The target is a DinB family protein from Dokdonia, with this sequence: MYINMMVDYYSQQLEAINYEALWIGNNVMEKIGGLSEKTAFIQPIPEIHSVAELIAHMTSLQIEVANKIRERHSIQQKYQPNYWRSNEELKTIGWKQLKEEYETSIVHLSLYIWDKPDSFLKETYTEDNHKTDYPFGYALEGVIHHILYHLGQIGITIKLLIAKELHV

The starting design is a 68-residue minibinder, with this sequence: SRLQIQIMLAEKVLAFILEQIAIKKRRAAESGGEERDRLIAQALNLEEIAEHYIRVLAVMYREYAASQ

Here is the predicted structure of the unmutated complex.
């Protein structure tokens, strides 16, 4: 039995979600790669987020998970279940930079675990506001699930933007 | 190969981190007080991550050379 079979699986899943054909269809980079700066910041209706807001939200979680795994005693000031940056703040950063930050955050997680054994996935980090330790494998699987959840939202958002542009 | 792709991705991440370090140091030089201290701390954290990638890339290059 390979000592890093599960680590290699998670690393491959993190790579695939941006760069490979997925069983469910287009990967994240395929979905967002052709979006213009103008379109990326449009909320299709006031109650739902723009693609840029979704991407930045995903990036924030991915960075926080990487920090928790690296530090083991991670401070959660940056991670919030409902953390969202405003379109106005994100516009000052720019869509090209936001895409690069997103891409880098996933690649970093994939490569940070690259040389780890499967026993690494059972190591834990402690949340300051929780008494329960969380294994790294739970966090890595959670990132994959979170990306797929928001990929569905990105897909719908893009379809709504296209429908509005074709409005006659 | 997958290792070649991983090397290219690691090189891309390292280049991005080095660029972010330079940006934060430049902004720190243009700032003062708590904002300057915050930017310097962020740059130092990124330098630690960059050192990690330099070590990982060294391993990857050795493994790639051995596979030829």
């Amino acid at each position: 039995m390979y000592i890093n079979m599960m680590v290699d699986y998670y690393s491959q899943q993190l790579e695939a979600i941006n760069y490979e054909a997925l069983w469910i269809g287009n990967n994240v980079m395929e979905k967002i790669g052709g979006l213009s700066e103008k379109t990326a910041f449009i909320q299709p209706i006031p109650e739902i987020h723009s693609v840029a807001e979704l991407i930045a939200h995903m990036t924030s979680l991915q960075i926080e998970v990487a920090n928790k795994i690296r530090e083991r005693h991670s401070i959660q000031q940056k991670y919030q279940p409902n953390y969202w940056r405003s379109n106005e703040e994100l516009k000052t950063i720019g869509w090209k930079q936001l895409k690069e930050e997103y891409e880098t955050s996933i690649v970093h997680l994939s490569l940070y675990i690259w040389d780890k054994p499967d026993s690494f996935l059972k190591e834990t980090y402690t949340e300051d506001n929780h008494k329960t330790d969380y294994p790294f494998g739970y966090a890595l699987e959670g990132v994959i699930h979170h990306i797929l959840y928001h990929l569905g939202q990105i897909g719908i958002t893009i379809k709504l933007l296209i429908a509005k542009e074709l409005h006659v | 190969s997958r290792l070649q792709i991983q090397i290219m991705l690691a090189e891309k991440v390292l280049a991005f981190i080095l660029e972010q370090i330079a940006i934060k140091k430049r902004r720190a030089a243009e700032s003062g007080g708590e904002e300057r201290d915050r930017l310097i701390a962020q740059a130092l954290n990124l330098e630690e991550i960059a050192e990690h990638y330099i070590r990982v890339l060294a391993v990857m290059y050795r493994e790639y050379a051995a596979s030829q």

The site is mostly helical. Binder helix 1 runs from the target's acidic Asp8 and Glu15, past Tyr19 and Val107, to Thr104 and the glutamates near it. Binder helix 2 meets the target's Arg70, His108, Leu111 and Tyr112, along with Trp114 in a loop.

All structures and outcomes here come from comparing computed models of the complex, and none is measured. Each step makes one replacement in the working design, meaning the best design so far.

Problem: Is the R2S variant predicted to gain or lose affinity for the target?

Solution: It loses predicted affinity, so the starting design stays. In helix 1, binder Arg2 forms salt bridges with the target's Asp8 and Glu15. The serine variant cannot be placed reliably, so its contacts are unknown, but a short, neutral side chain probably cannot stand in for a long, positive one at this acidic patch.

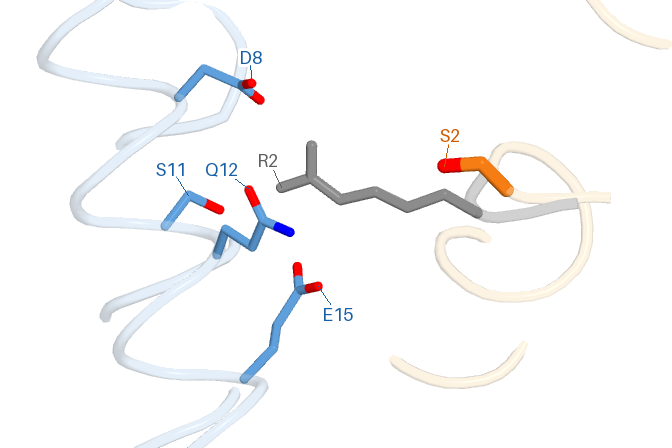
R2S is laid onto the earlier design's pose, with the old side chain gray, the new one orange, and target Asp8, Ser11, Gln12 and Glu15 blue. Throughout, dashed lines are the polar contacts of just the one model drawn; only those that persist from model to model count as bonds in the text.

Problem: Would Y53S hurt the binder's modelled grip on the target?

Solution: No, it greatly improves predicted binding and enters the working design. Binder Tyr53, in helix 2, hydrogen-bonds to target His108 and rests against His108 and Leu111, whereas serine only grazes Leu111. Elsewhere, binder Arg2, Ala10 and Phe16 gain contact with target Gln12, Leu111 and Gln97 respectively, while binder Gln6 leaves Leu111. Removing the bulky ring may let helix 1 settle more favorably.

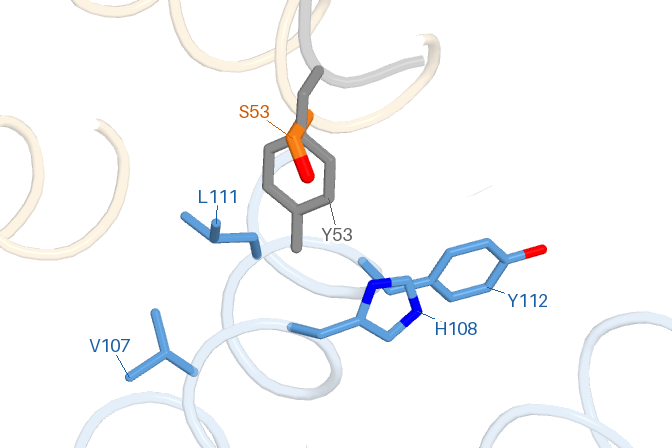
Y53S is shown with target Val107, His108, Leu111 and Tyr112.

Problem: Is any binding benefit expected from E63R?

Solution: Yes, there is a predicted benefit, and the replacement is carried forward. Both side chains at this helix 2 position lie against target Trp114, but arginine adds a salt bridge to neighboring Asp115. Offering that acidic loop residue an opposite charge is the likely advantage.

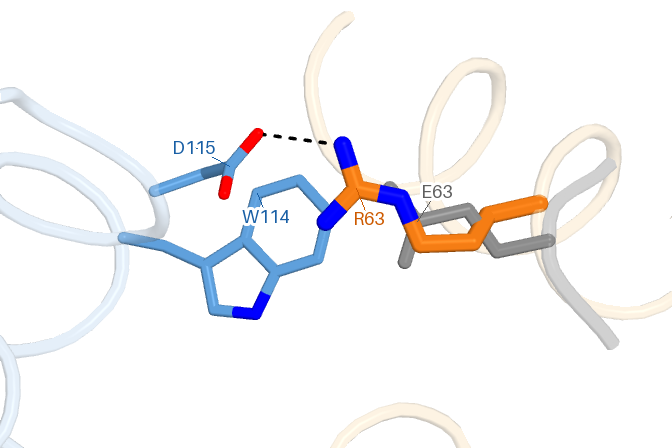
E63R is shown with target Trp114 and Asp115.

Problem: Would you keep the F16H variant or drop it?

Solution: Drop it; predicted binding suffers badly. Binder Phe16, in helix 1, spreads across target Gln97, Glu100, Glu101 and Thr104, while histidine reaches only Glu100 and Thr104. Even polar side chains have carbon atoms to pack against, and the smaller, more polar ring seems to cover them less well.

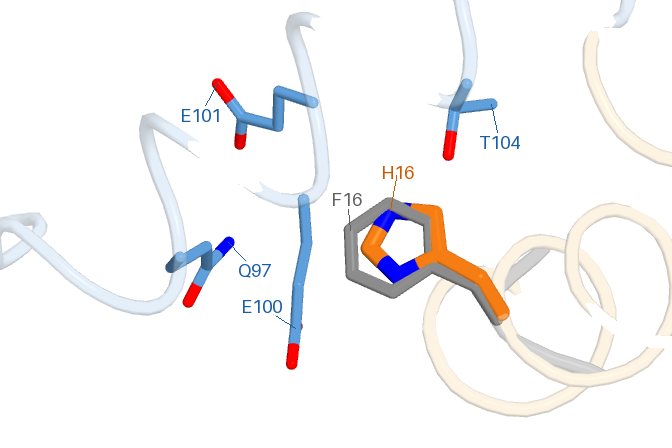
F16H is shown with target Gln97, Glu100, Glu101 and Thr104.

Problem: Does computed affinity rise or fall with Q6I?

Solution: Computed affinity falls sharply, and glutamine stays. From helix 1, binder Gln6 hydrogen-bonds to target Glu15 and Trp114, linking a helix and a loop. Isoleucine has no polar side-chain atoms and merely brushes Glu15, so the missing hydrogen bonds probably account for the loss.

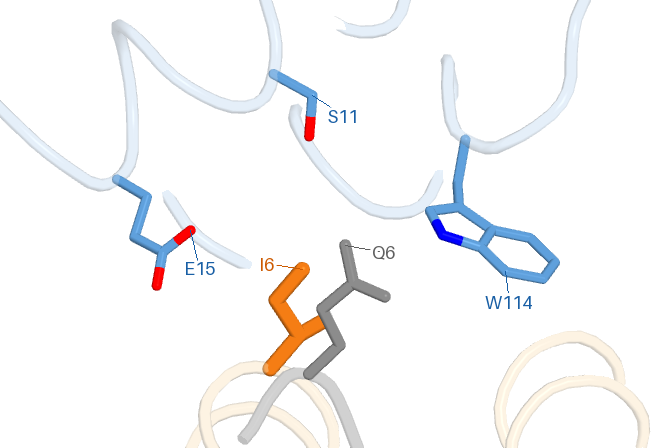
Q6I is shown with target Ser11, Glu15 and Trp114.

Problem: Would V13A weaken the binder's predicted hold?

Solution: No, it strengthens the predicted hold and joins the working design. Valine and alanine at this helix 1 position both touch target Thr104 and Val107, so the contacts alone do not explain the gain. One possibility is that the helices approach closely here and a lone methyl group fits more comfortably.

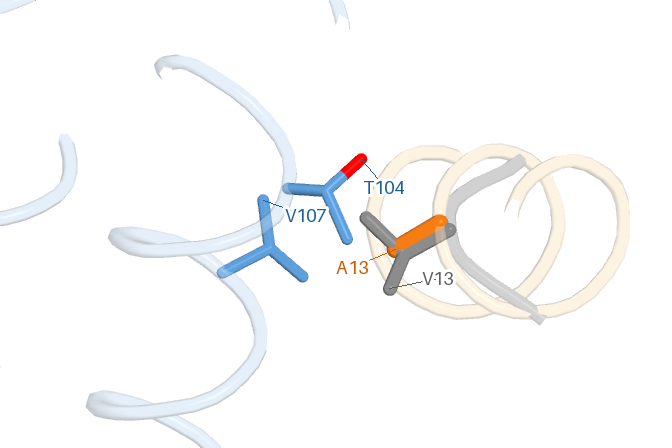
V13A is shown with target Thr104 and Val107.

Problem: Does I17T bring any predicted binding benefit?

Solution: Yes, modelled binding improves, and the working design takes threonine. Binder Ile17, in helix 1, leans on target Thr104, whereas Thr17 sits against target His108 and hydrogen-bonds to it. On helix 2, binder His52 gains a hydrogen bond to the backbone of target Leu111, and binder Val56 gains contact with that leucine. The benefit may come both from giving His108 a polar partner and from these adjustments nearby.

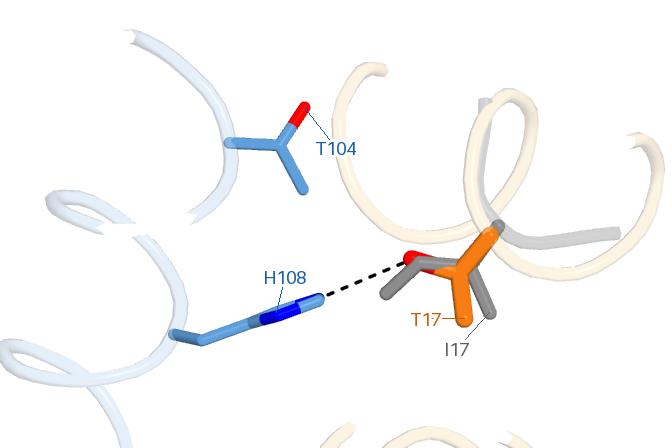
I17T is shown with target Thr104 and His108.

Problem: Should H52F be kept or dropped?

Solution: Either would do; predicted binding hardly shifts, and histidine stays. Binder His52, in helix 2, lies against target Leu111 and Tyr112 and hydrogen-bonds to the Leu111 backbone. Phenylalanine preserves the packing without the bond. That bond may contribute little, or the more hydrophobic ring may make up for it.

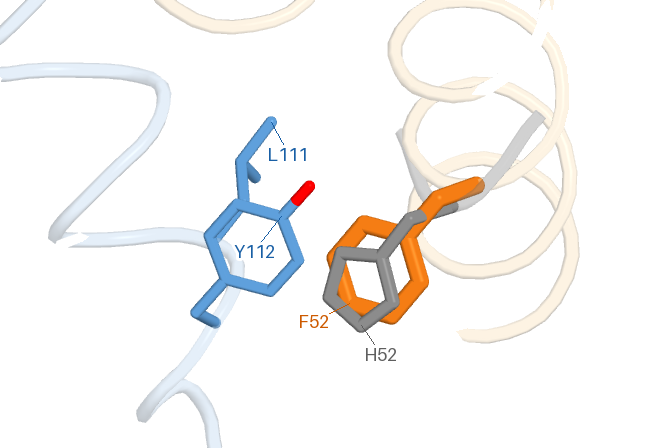
H52F is shown with target Leu111 and Tyr112.

Problem: Tell me whether the F16D variant gains or loses predicted affinity.

Solution: It loses predicted affinity and is set aside. The binder's ring no longer covers target Gln97, Glu100, Glu101 and Thr104, and aspartate puts a negative charge close to Glu100. Binder Gln20 also loses its hydrogen bond to target Gln97. Lost packing and charge repulsion plausibly both contribute.

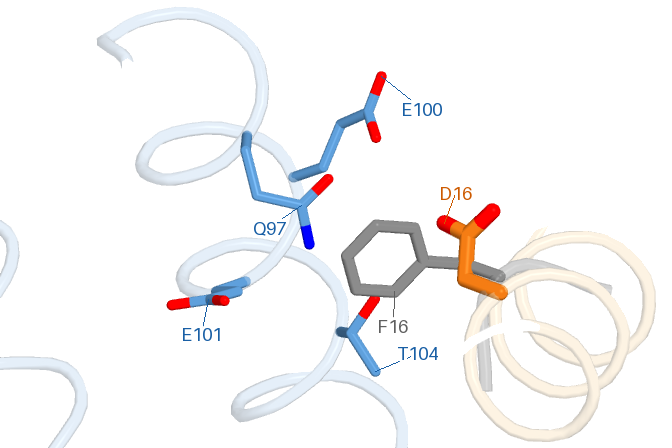
F16D is shown with target Gln97, Glu100, Glu101 and Thr104.

Problem: Would L44E loosen the binder's modelled grip?

Solution: No, binding is expected to hold steady, and the working design keeps leucine. Neither leucine nor glutamate at this helix 2 position makes a lasting contact with the target, which is probably why the added charge matters so little.

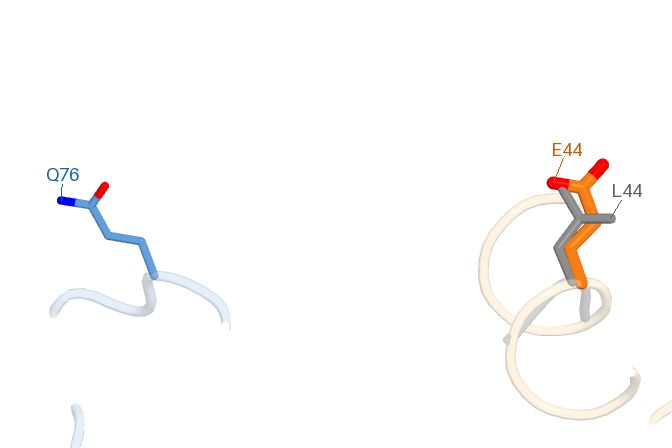
L44E is shown with target Gln76.

Problem: Is there a computed binding benefit from A13Q?

Solution: None; it is a predicted liability, so alanine remains. Binder Ala13 now touches only target Val107. Glutamine reaches Thr104 as well, but binder His52 loses its hydrogen bond to the target's Leu111 backbone. Since valine also ranks below alanine, extra bulk here seems to disturb the fit even when it adds contact.

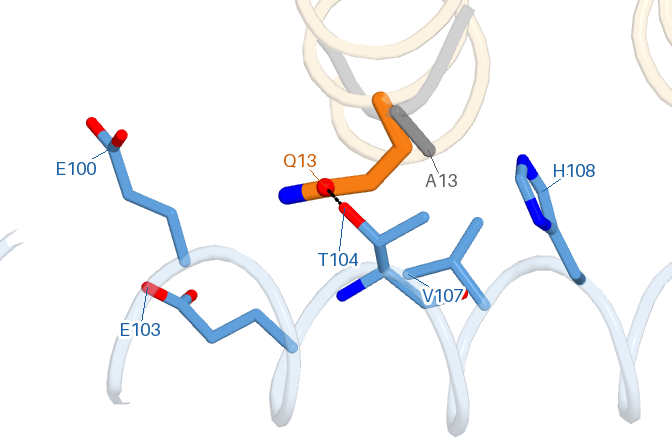
A13Q is shown with target Glu100, Glu103, Thr104, Val107 and His108.

Problem: Would you keep S53R or drop it?

Solution: Drop it; predicted binding is far weaker. Binder Ser53 makes only glancing contact with target His108 and Leu111. The arginine variant has no trustworthy modelled position, so its contacts cannot be read. With tyrosine also ranking far below serine, a shortage of room is the simplest inference.

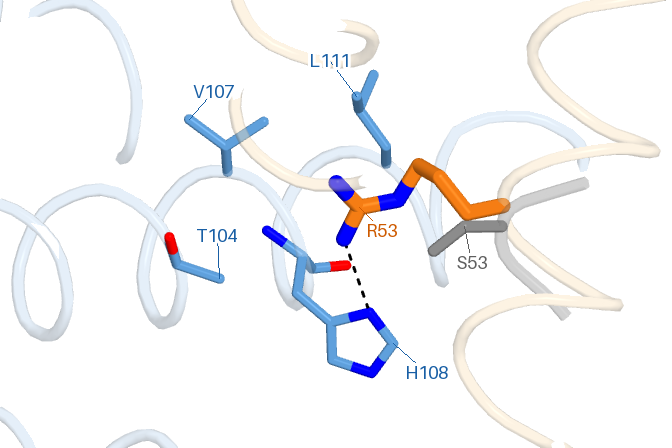
S53R is shown with target Thr104, Val107, His108 and Leu111.

Problem: Is N45D expected to gain or lose affinity?

Solution: Neither; predicted affinity is about the same, and asparagine stays. In helix 2, binder Asn45 hydrogen-bonds to target Arg70. Aspartate turns this into a salt bridge but also sits near the negative target Glu71, so attraction and repulsion may roughly cancel.

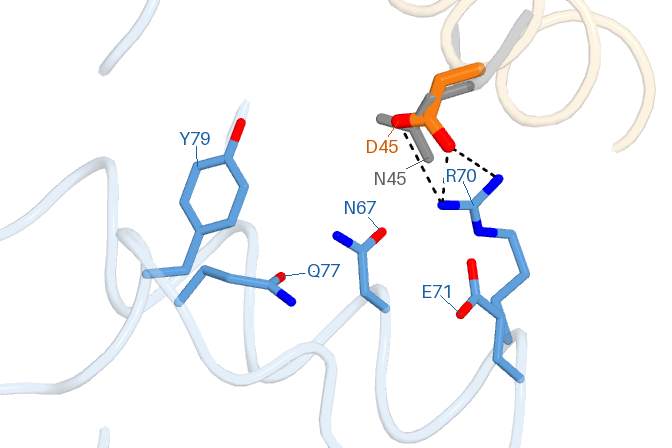
N45D is shown with target Asn67, Arg70, Glu71, Gln77 and Tyr79.

Problem: Would A10W hurt predicted binding?

Solution: Yes, it weakens modelled binding and is not carried forward. Binder Ala10, in helix 1, touches target Leu111, and tryptophan extends to Val107 and Ser110 too. However, binder Gln6 and His52 lose their hydrogen bonds to target Trp114 and the Leu111 backbone respectively, and binder Leu9 leaves Val107. The large ring appears to win its contacts at the expense of others.

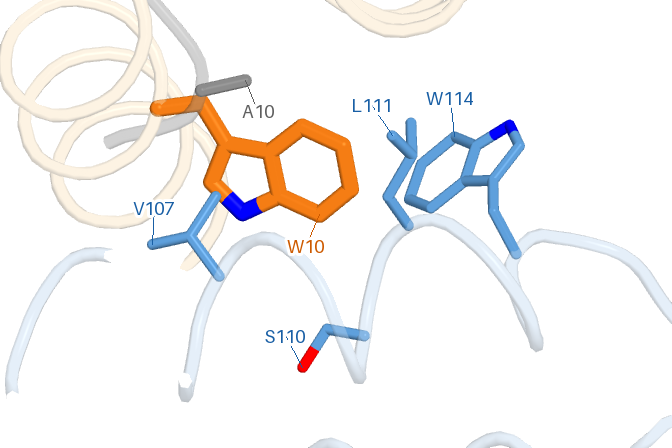
A10W is shown with target Val107, Ser110, Leu111 and Trp114.

Problem: Does L44R offer any predicted binding benefit?

Solution: The prediction shows no real benefit or harm, and leucine stays. Like leucine and glutamate, arginine at binder position 44 finds no consistent partner on the target. Tolerance of either charge suggests that this position lies outside the interface.

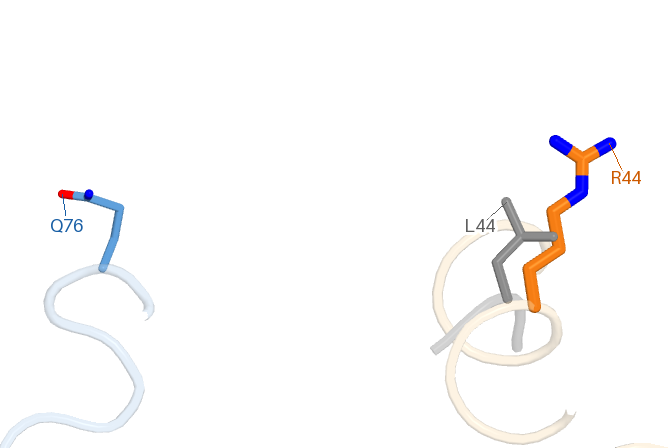
L44R is shown with target Gln76.

Problem: Is F16Y one to keep or to drop?

Solution: Either way, predicted binding is much the same, so the working design retains phenylalanine. Tyrosine covers the same target residues and adds hydrogen bonds to Gln97 and Glu101. Meanwhile, binder Gln20 loses its bond to Gln97, and binder Leu9 loses contact with target Val107. The shared six-membered ring seems to be what matters, with the other changes perhaps offsetting one another.

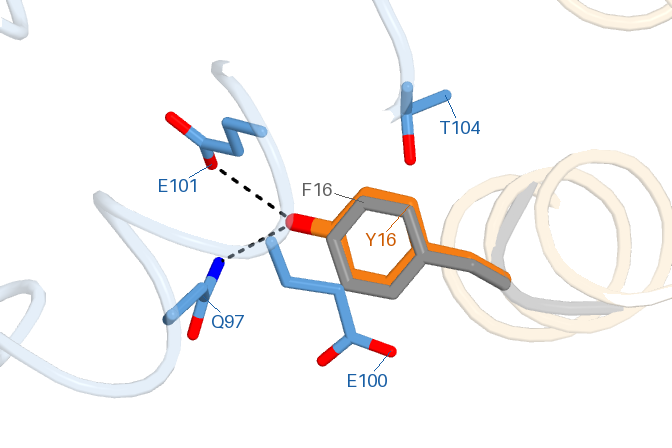
F16Y is shown with target Gln97, Glu100, Glu101 and Thr104.

Problem: Does the V59Q variant gain or lose modelled affinity?

Solution: Neither; modelled affinity is essentially unchanged, and valine stays. Both side chains at this helix 2 position rest against target Trp114. Glutamine's methylene groups may serve the indole ring about as well as valine does.

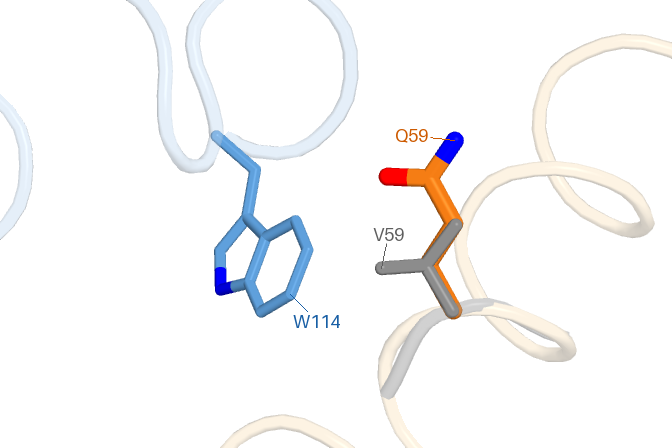
V59Q is shown with target Trp114.

The best design overall carries Y53S, E63R, V13A and I17T. It ranks far above the start, and its interface is predicted with confidence.

Its sequence is: SRLQIQIMLAEKALAFTLEQIAIKKRRAAESGGEERDRLIAQALNLEEIAEHSIRVLAVMYRRYAASQ

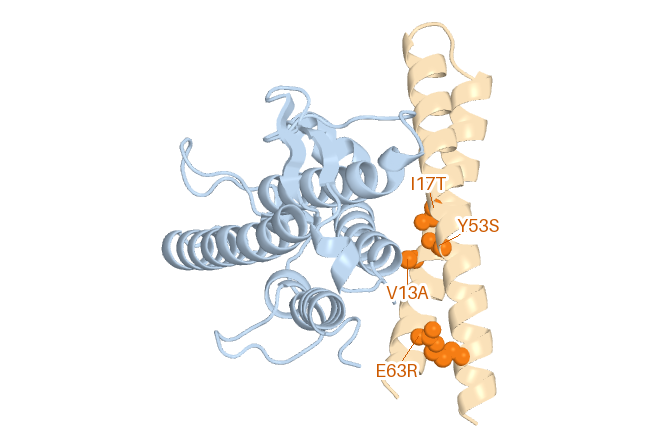
The whole final complex is shown with the target pale blue, the binder pale orange, and the side chains that differ from the start as orange spheres.

On binder helix 1, the predictions favor a positive Arg2 for target Asp8 and Glu15, a hydrogen-bonding Gln6 for target Glu15 and Trp114, and phenylalanine or tyrosine at position 16 to cover the target patch from Gln97 to Thr104. They also favor a small, polar Thr17 facing target His108. Binder Leu9 packs against target Tyr19 and Val107, and binder Lys12 pairs with target Glu103, although no step replaces either.

On helix 2, the predictions favor Arg63 beside target Asp115, where it joins binder Val56, Val59 and Met60 around target Trp114. Histidine and phenylalanine serve about equally at binder position 52, against target Leu111 and Tyr112, while binder Asn45 and Glu48 supply polar partners for target Arg70. The replacements tried at binder positions 44, 45 and 59 make little predicted difference.

Opposite target Val107, His108 and Leu111, the predictions favor small side chains: alanine at binder positions 10 and 13, and serine at 53. They argue against bulk at these positions, even when it adds contacts, and against serine at position 2, isoleucine at 6, and histidine or aspartate at 16.